Antibody Fv substitutions against a SnoaL-like domain-containing protein

Target sequence: MTMTMPGPIAKYFAADRTGGEAFADCFAETAIVRDEGQVHEGRAAILRWKSGASAKYSYTSEPFAIEQDGEKTIVLSHLTGNFPGSPIDLRYAFTLEGDRIARLEIGS

Starting Fv, numbered sequentially along each chain: VH: EVQLVQSGAEVKKPGSSVKVSCKASGGSIKYLGISWVRQAPGQGLEWMGGILNFFGTANYAQKFQGRVTITADESTSTAYMELSSLRSEDTAVYYCARLVSYVPPEGGSWGQGTLVTVSS VL: NFMLTQPHSVSESPGKTVTISCTRSSGDIGNVLLYWYQQRPGSAPTTVIYRGDNRPSGVPDRFSGSIDSSSNSASLTISGLKTEDEADYYCQSFDLSTNAIVFGGGTKLTVL

All structures here are computed, and the binding effects drawn from them are predictions that no experiment has tested.

1. What happens with VH Ser101Thr and Tyr102Val? In the starting template, Ser101 touches target Phe64 and hydrogen-bonds to Asp89, while Tyr102 rests against target His78 and Pro87. Prediction: The pair is expected to hurt. No reliable binding arrangement emerges, and neither substitution can be singled out. The template, always the best design so far, stays unchanged.

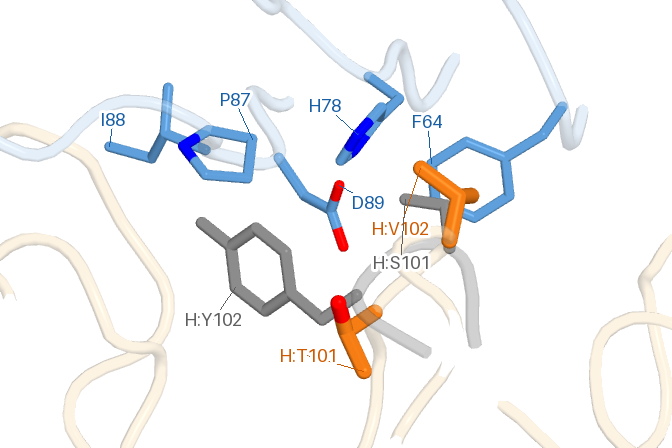
VH Ser101Thr and Tyr102Val near target Phe64, His78, Pro87 and Asp89, with old side chains gray, new ones orange and target residues blue. The close-ups each come from a single predicted structure, whose polar contacts are dashed; the text follows the consensus of the predictions, so the two can differ.

2. How do VL Gly30Arg and Leu33Asn fare? Gly30 grazes target Met3; Leu33 contacts target Met1, Met3 and Phe64, sharing a backbone hydrogen bond with Phe64. Prediction: This mutant is expected to hurt binding and is dropped. Its placement is uncertain, though polar asparagine may suit those hydrophobic neighbors poorly, and arginine may be too bulky.

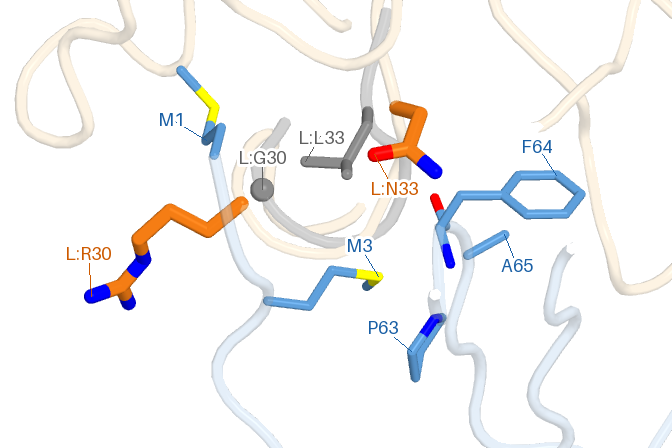
VL Gly30Arg and Leu33Asn, overlaid near target Met1, Met3 and Phe64.

3. What does VL Leu96Lys do, where leucine lies against target Ala65, Glu67, Ile74 and Leu76? Prediction: It is expected to hurt, so leucine stays. The new contacts are unresolved, but burying a charge in this mostly nonpolar patch probably costs more than Glu67 could repay.

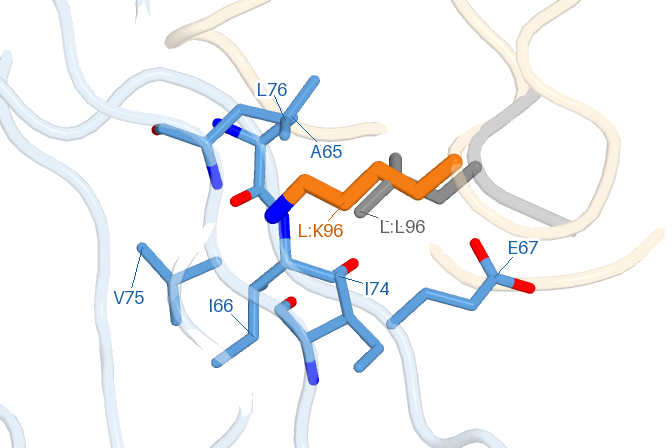
VL Leu96Lys, overlaid near target Ala65, Glu67, Ile74 and Leu76.

4. VL Arg51 forms a salt bridge with target Glu62. What follows from Arg51Tyr? Prediction: Tyrosine is expected to hurt and is not kept. The complex cannot be modeled with confidence, plausibly because a neutral ring cannot replace the charge pairing.

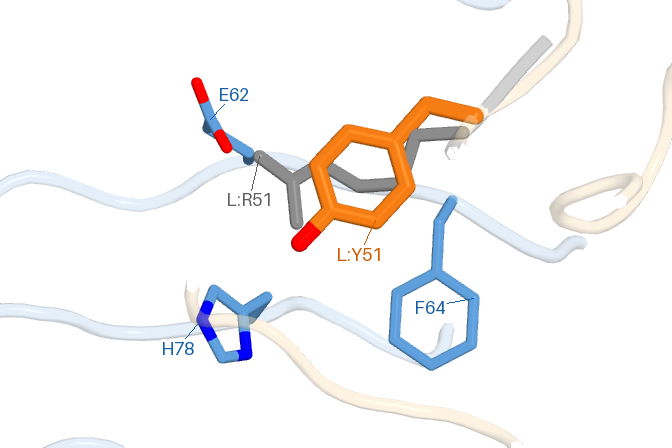
VL Arg51Tyr, overlaid near target Glu62, Phe64 and His78.

5. What about VL Gly30Ala, at the glycine that brushes target Met3? Prediction: Even one added methyl group is expected to hurt, and glycine remains. No dependable contacts explain this. The loop may need glycine's backbone freedom or small size, which would also fit mutant 2.

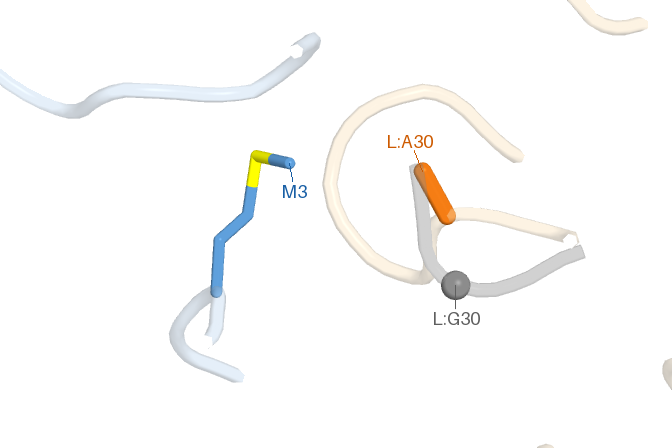
VL Gly30Ala, overlaid near target Met3.

6. What if VH Arg98Ser accompanies VL Arg51Asn? Arg98 only skims target Pro87, whereas Arg51 pairs with target Glu62. Prediction: Together they are expected to hurt, so both arginines stay. The binding geometry is unclear; losing the salt bridge is a likely cause, although Arg98Ser may contribute.

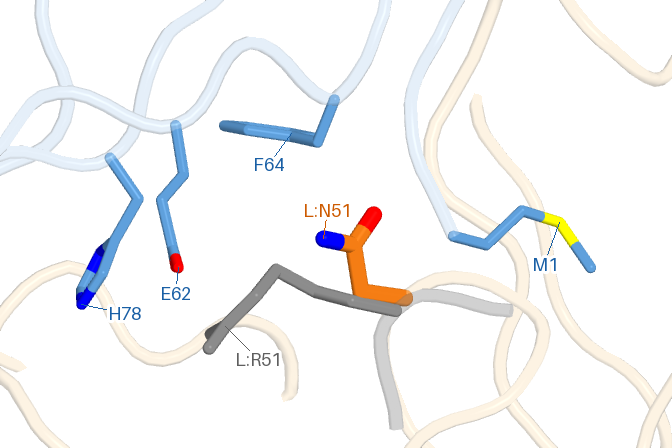
VL Arg51Asn, overlaid near target Glu62, Phe64 and His78.

7. How does VH Tyr102Thr fare, replacing the ring that meets target His78 and Pro87? Prediction: The substitution is expected to hurt and is set aside. Threonine's contacts cannot be assigned, but it is probably too short to cover the same surface.

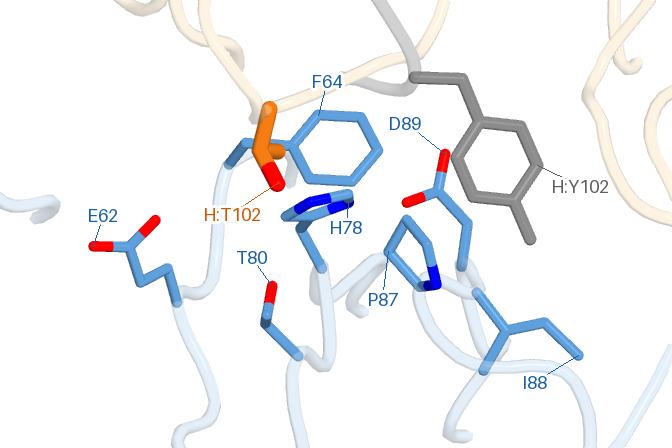
VH Tyr102Thr, overlaid near target Glu62, Phe64, His78 and Pro87.

8. What comes of VL Arg51Met, again at the partner of target Glu62? Prediction: Methionine is expected to hurt, and the template keeps arginine. No trustworthy complex results. Methionine is long but uncharged, so this and the other two neutral replacements suggest that the positive charge matters.

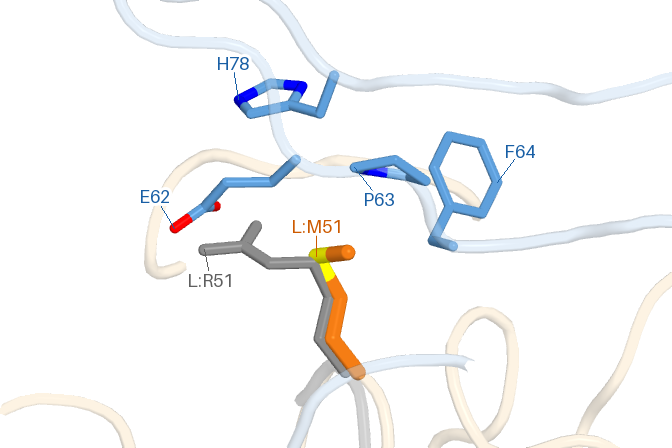
VL Arg51Met, overlaid near target Glu62, Phe64 and His78.

9. What does VH Tyr102Val do alone, at the tyrosine lying on target His78 and Pro87? Prediction: It is expected to hurt and is discarded. Its fit is unresolved, but like threonine, valine presumably lacks the ring's reach. This substitution could account for mutant 1, leaving the effect of VH Ser101Thr unknown.

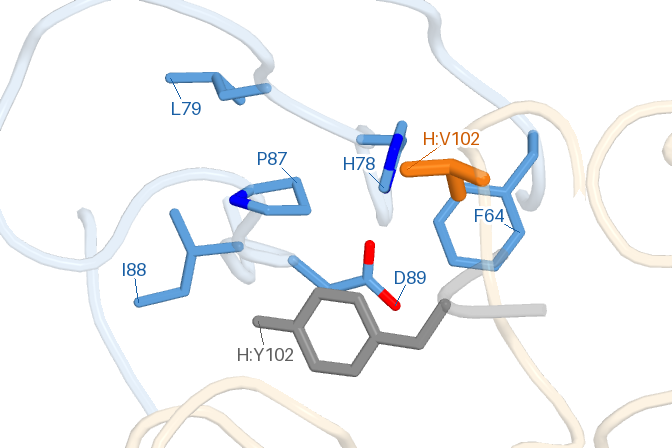
VH Tyr102Val, overlaid near target Phe64, His78 and Pro87.

10. What about VH Ser101Leu with VL Val32Met? Ser101 contacts target Phe64 and Asp89, and Val32 touches target Ala65. Prediction: The combination is expected to hurt, leaving the starting template in place. Without a reliable model, crowding by either larger side chain and loss of serine's hydrogen bond are only possibilities.

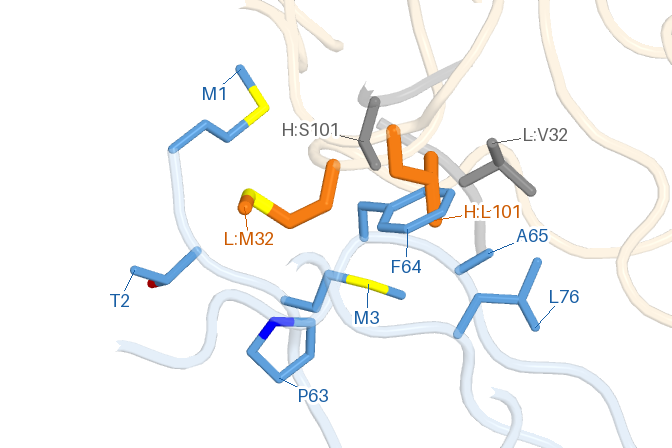
VH Ser101Leu and VL Val32Met, overlaid near target Phe64, Ala65 and Leu76.

11. VL Asp95 has no lasting contact with the target. What does Asp95Ser change? Prediction: It is expected to help greatly, and this mutant becomes the template. Ser95 lightly touches target Glu67. VH Tyr102 gains a hydrogen bond to target Glu62, and VH Phe54 gains packing and a backbone hydrogen bond with target Gly107. VH Val100, VL Val32 and VL Leu33 lose their respective contacts with target Phe64, Ala65 and Met1. Removing a negative charge near Glu67 probably relieves repulsion and lets the Fv settle differently.

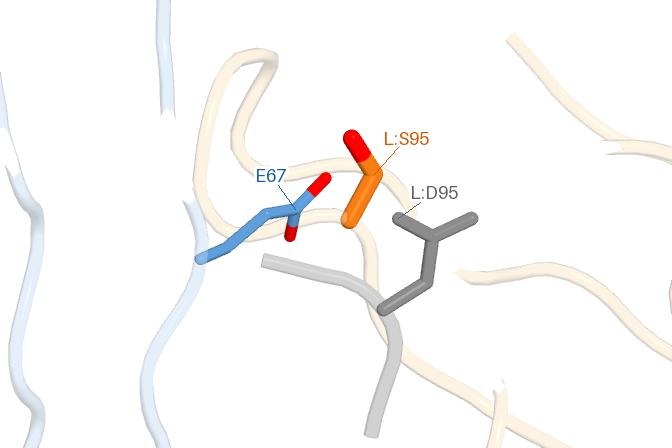
VL Asp95Ser beside target Glu67.

12. How do VH Tyr31Lys and VL Ser97Phe fare? In this template Tyr31 has no stable partner, and Ser97 touches target Asp69. Prediction: They are expected to help, and both are carried forward. Lys31 hydrogen-bonds to the target backbone at Gly85 and Pro87, while Phe97 spreads across target Glu67, Gln68, Asp69, Lys72 and Ile74. VH Asn53 gains a hydrogen bond to target Asp89. VH Phe54 shifts from target Ile88 and Leu90 to Leu76 and Asp89, losing its bond to Gly107. Broader packing and new hydrogen bonds may both contribute, but their shares cannot be separated.

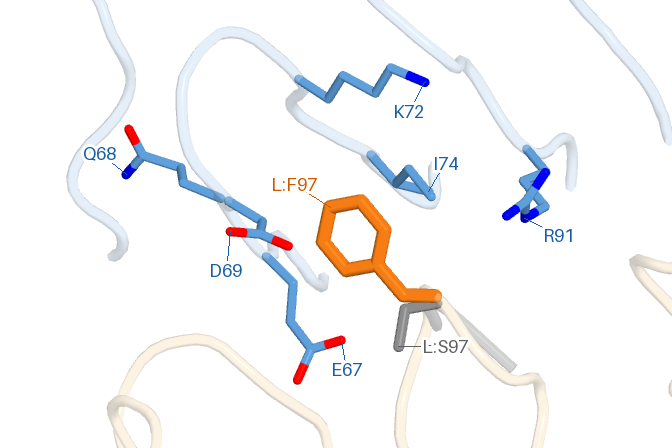
VL Ser97Phe with target Glu67, Gln68, Asp69, Lys72 and Ile74.

13. What happens with VH Phe54Arg and Phe55Val? Phe54 sits against target Leu76, Asp89 and Arg91, and Phe55 against target Arg91 and Ser108. Prediction: Little change is expected, so the template stands. Arg54 meets target Leu90 and forms a backbone hydrogen bond with Gly107, which Val55 just reaches. VL Leu33 picks up target Leu76 and VL Asn99 bonds to the backbone of target Ser108, but VH Asn53 loses its bond to target Asp89. Gains and losses seem to cancel.

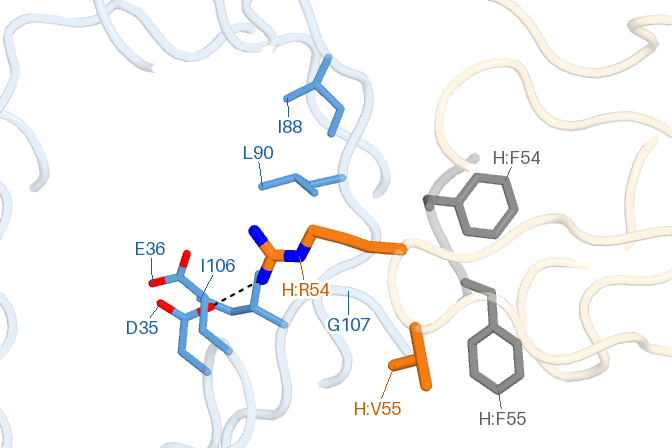
VH Phe54Arg and Phe55Val, with the old binder overlaid, near target Ile88, Leu90 and Gly107.

14. What does VL Asn31His do, where asparagine touches target Ile66 and shares a backbone hydrogen bond with it? Prediction: It is expected to be neutral and is not adopted. Histidine preserves both interactions, probably because backbone pairing depends little on this side chain.

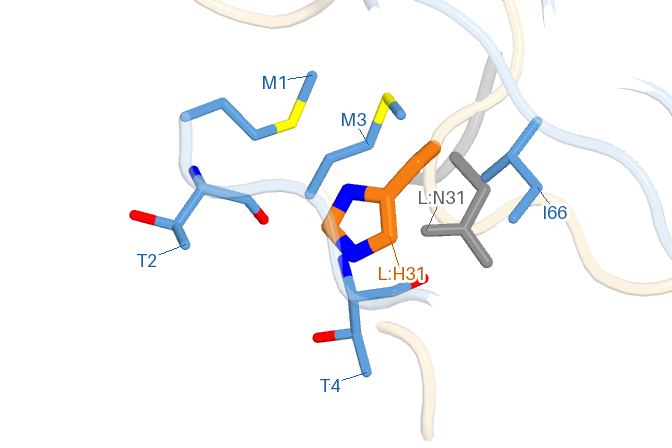
VL Asn31His near target Met3, Thr4 and Ile66.

15. What about VH Phe55Tyr, at the ring contacting target Arg91 and Ser108? Prediction: Binding is expected to stay about the same, and phenylalanine is retained. Tyrosine keeps only the Ser108 contact, suggesting that touching Arg91 from here is dispensable.

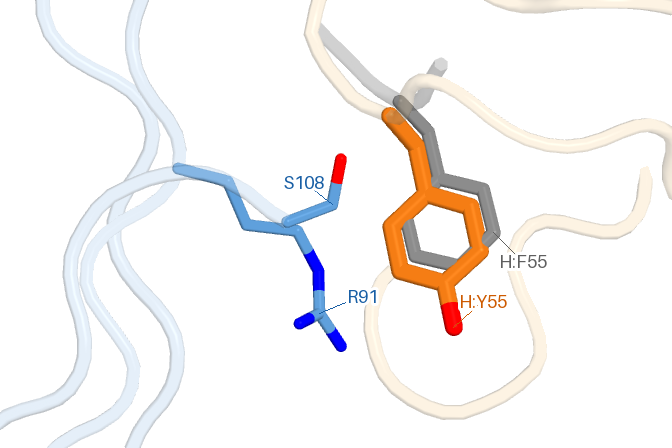
VH Phe55Tyr beside target Arg91 and Ser108.

16. VL Asn99 makes glancing contact with target Arg91. How does Asn99Gly fare? Prediction: Glycine is expected to help and joins the template. It has no persistent target contact, so contacts do not explain the gain. It may ease a turn in the loop carrying VL Leu96 and Phe97.

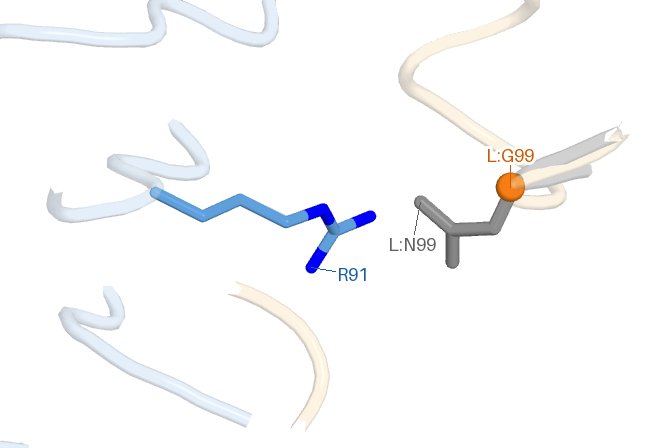
VL Asn99Gly near target Arg91.

17. What follows from VL Leu33Pro with Ala100Ser? Leu33 rests on target Phe64, while Ala100 has no regular contact. Prediction: The pair is expected to help, and both are kept. Pro33 contacts target Phe64 and Ala65, and Ser100 still lacks a steady partner. VL Phe97 gains a backbone hydrogen bond to target Glu67, while VL Arg51 stops touching target Phe64. Proline may stiffen its loop while keeping nonpolar contact, though neither substitution is tested alone.

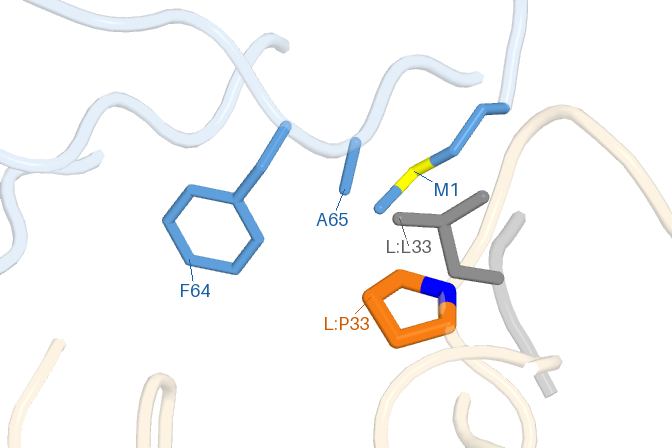
VL Leu33Pro near target Met1, Phe64 and Ala65.

Mutant 17 is the best design overall, with a confidently modeled interface and far better predicted binding than the start. It carries VH Tyr31Lys and VL Leu33Pro, Asp95Ser, Ser97Phe, Asn99Gly and Ala100Ser.

Its sequence: VH: EVQLVQSGAEVKKPGSSVKVSCKASGGSIKKLGISWVRQAPGQGLEWMGGILNFFGTANYAQKFQGRVTITADESTSTAYMELSSLRSEDTAVYYCARLVSYVPPEGGSWGQGTLVTVSS VL: NFMLTQPHSVSESPGKTVTISCTRSSGDIGNVPLYWYQQRPGSAPTTVIYRGDNRPSGVPDRFSGSIDSSSNSASLTISGLKTEDEADYYCQSFSLFTGSIVFGGGTKLTVL

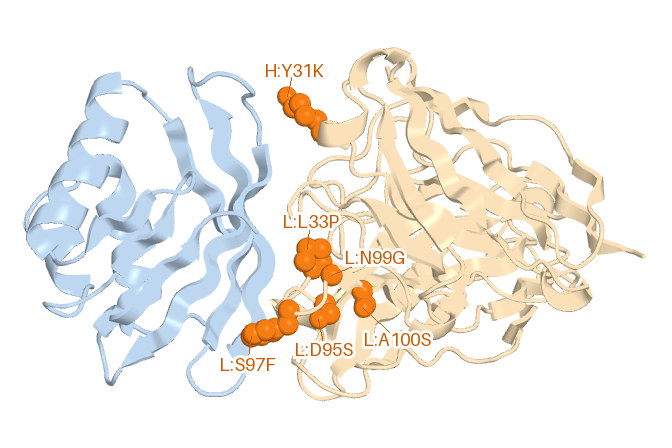
The final complex, with the target pale blue, the binder pale orange and side chains that differ from the start as orange spheres.

What does this target want from a binder? The predictions favor nonpolar side chains along the target strands spanning Phe64 to Leu76, supplied by VL Pro33, Phe94, Leu96 and Phe97, with VL residue 31 pairing its backbone with target Ile66. They also favor a positive VL Arg51, although its initial salt bridge is not among the final contacts, and a large aromatic VH Tyr102, which reaches target Glu62, Phe64 and His78. VH Lys31 and Asn53 donate hydrogen bonds to target Gly85 and Asp89, respectively. Glycine is preferred at VL 30 and 99, whereas VH 54 and 55 tolerate some variation.

The models argue against lysine at VL 96, neutral residues at VL 51 and short side chains at VH 102. They especially disfavor aspartate at VL 95, near target Glu67, where a small neutral serine gives the largest predicted gain.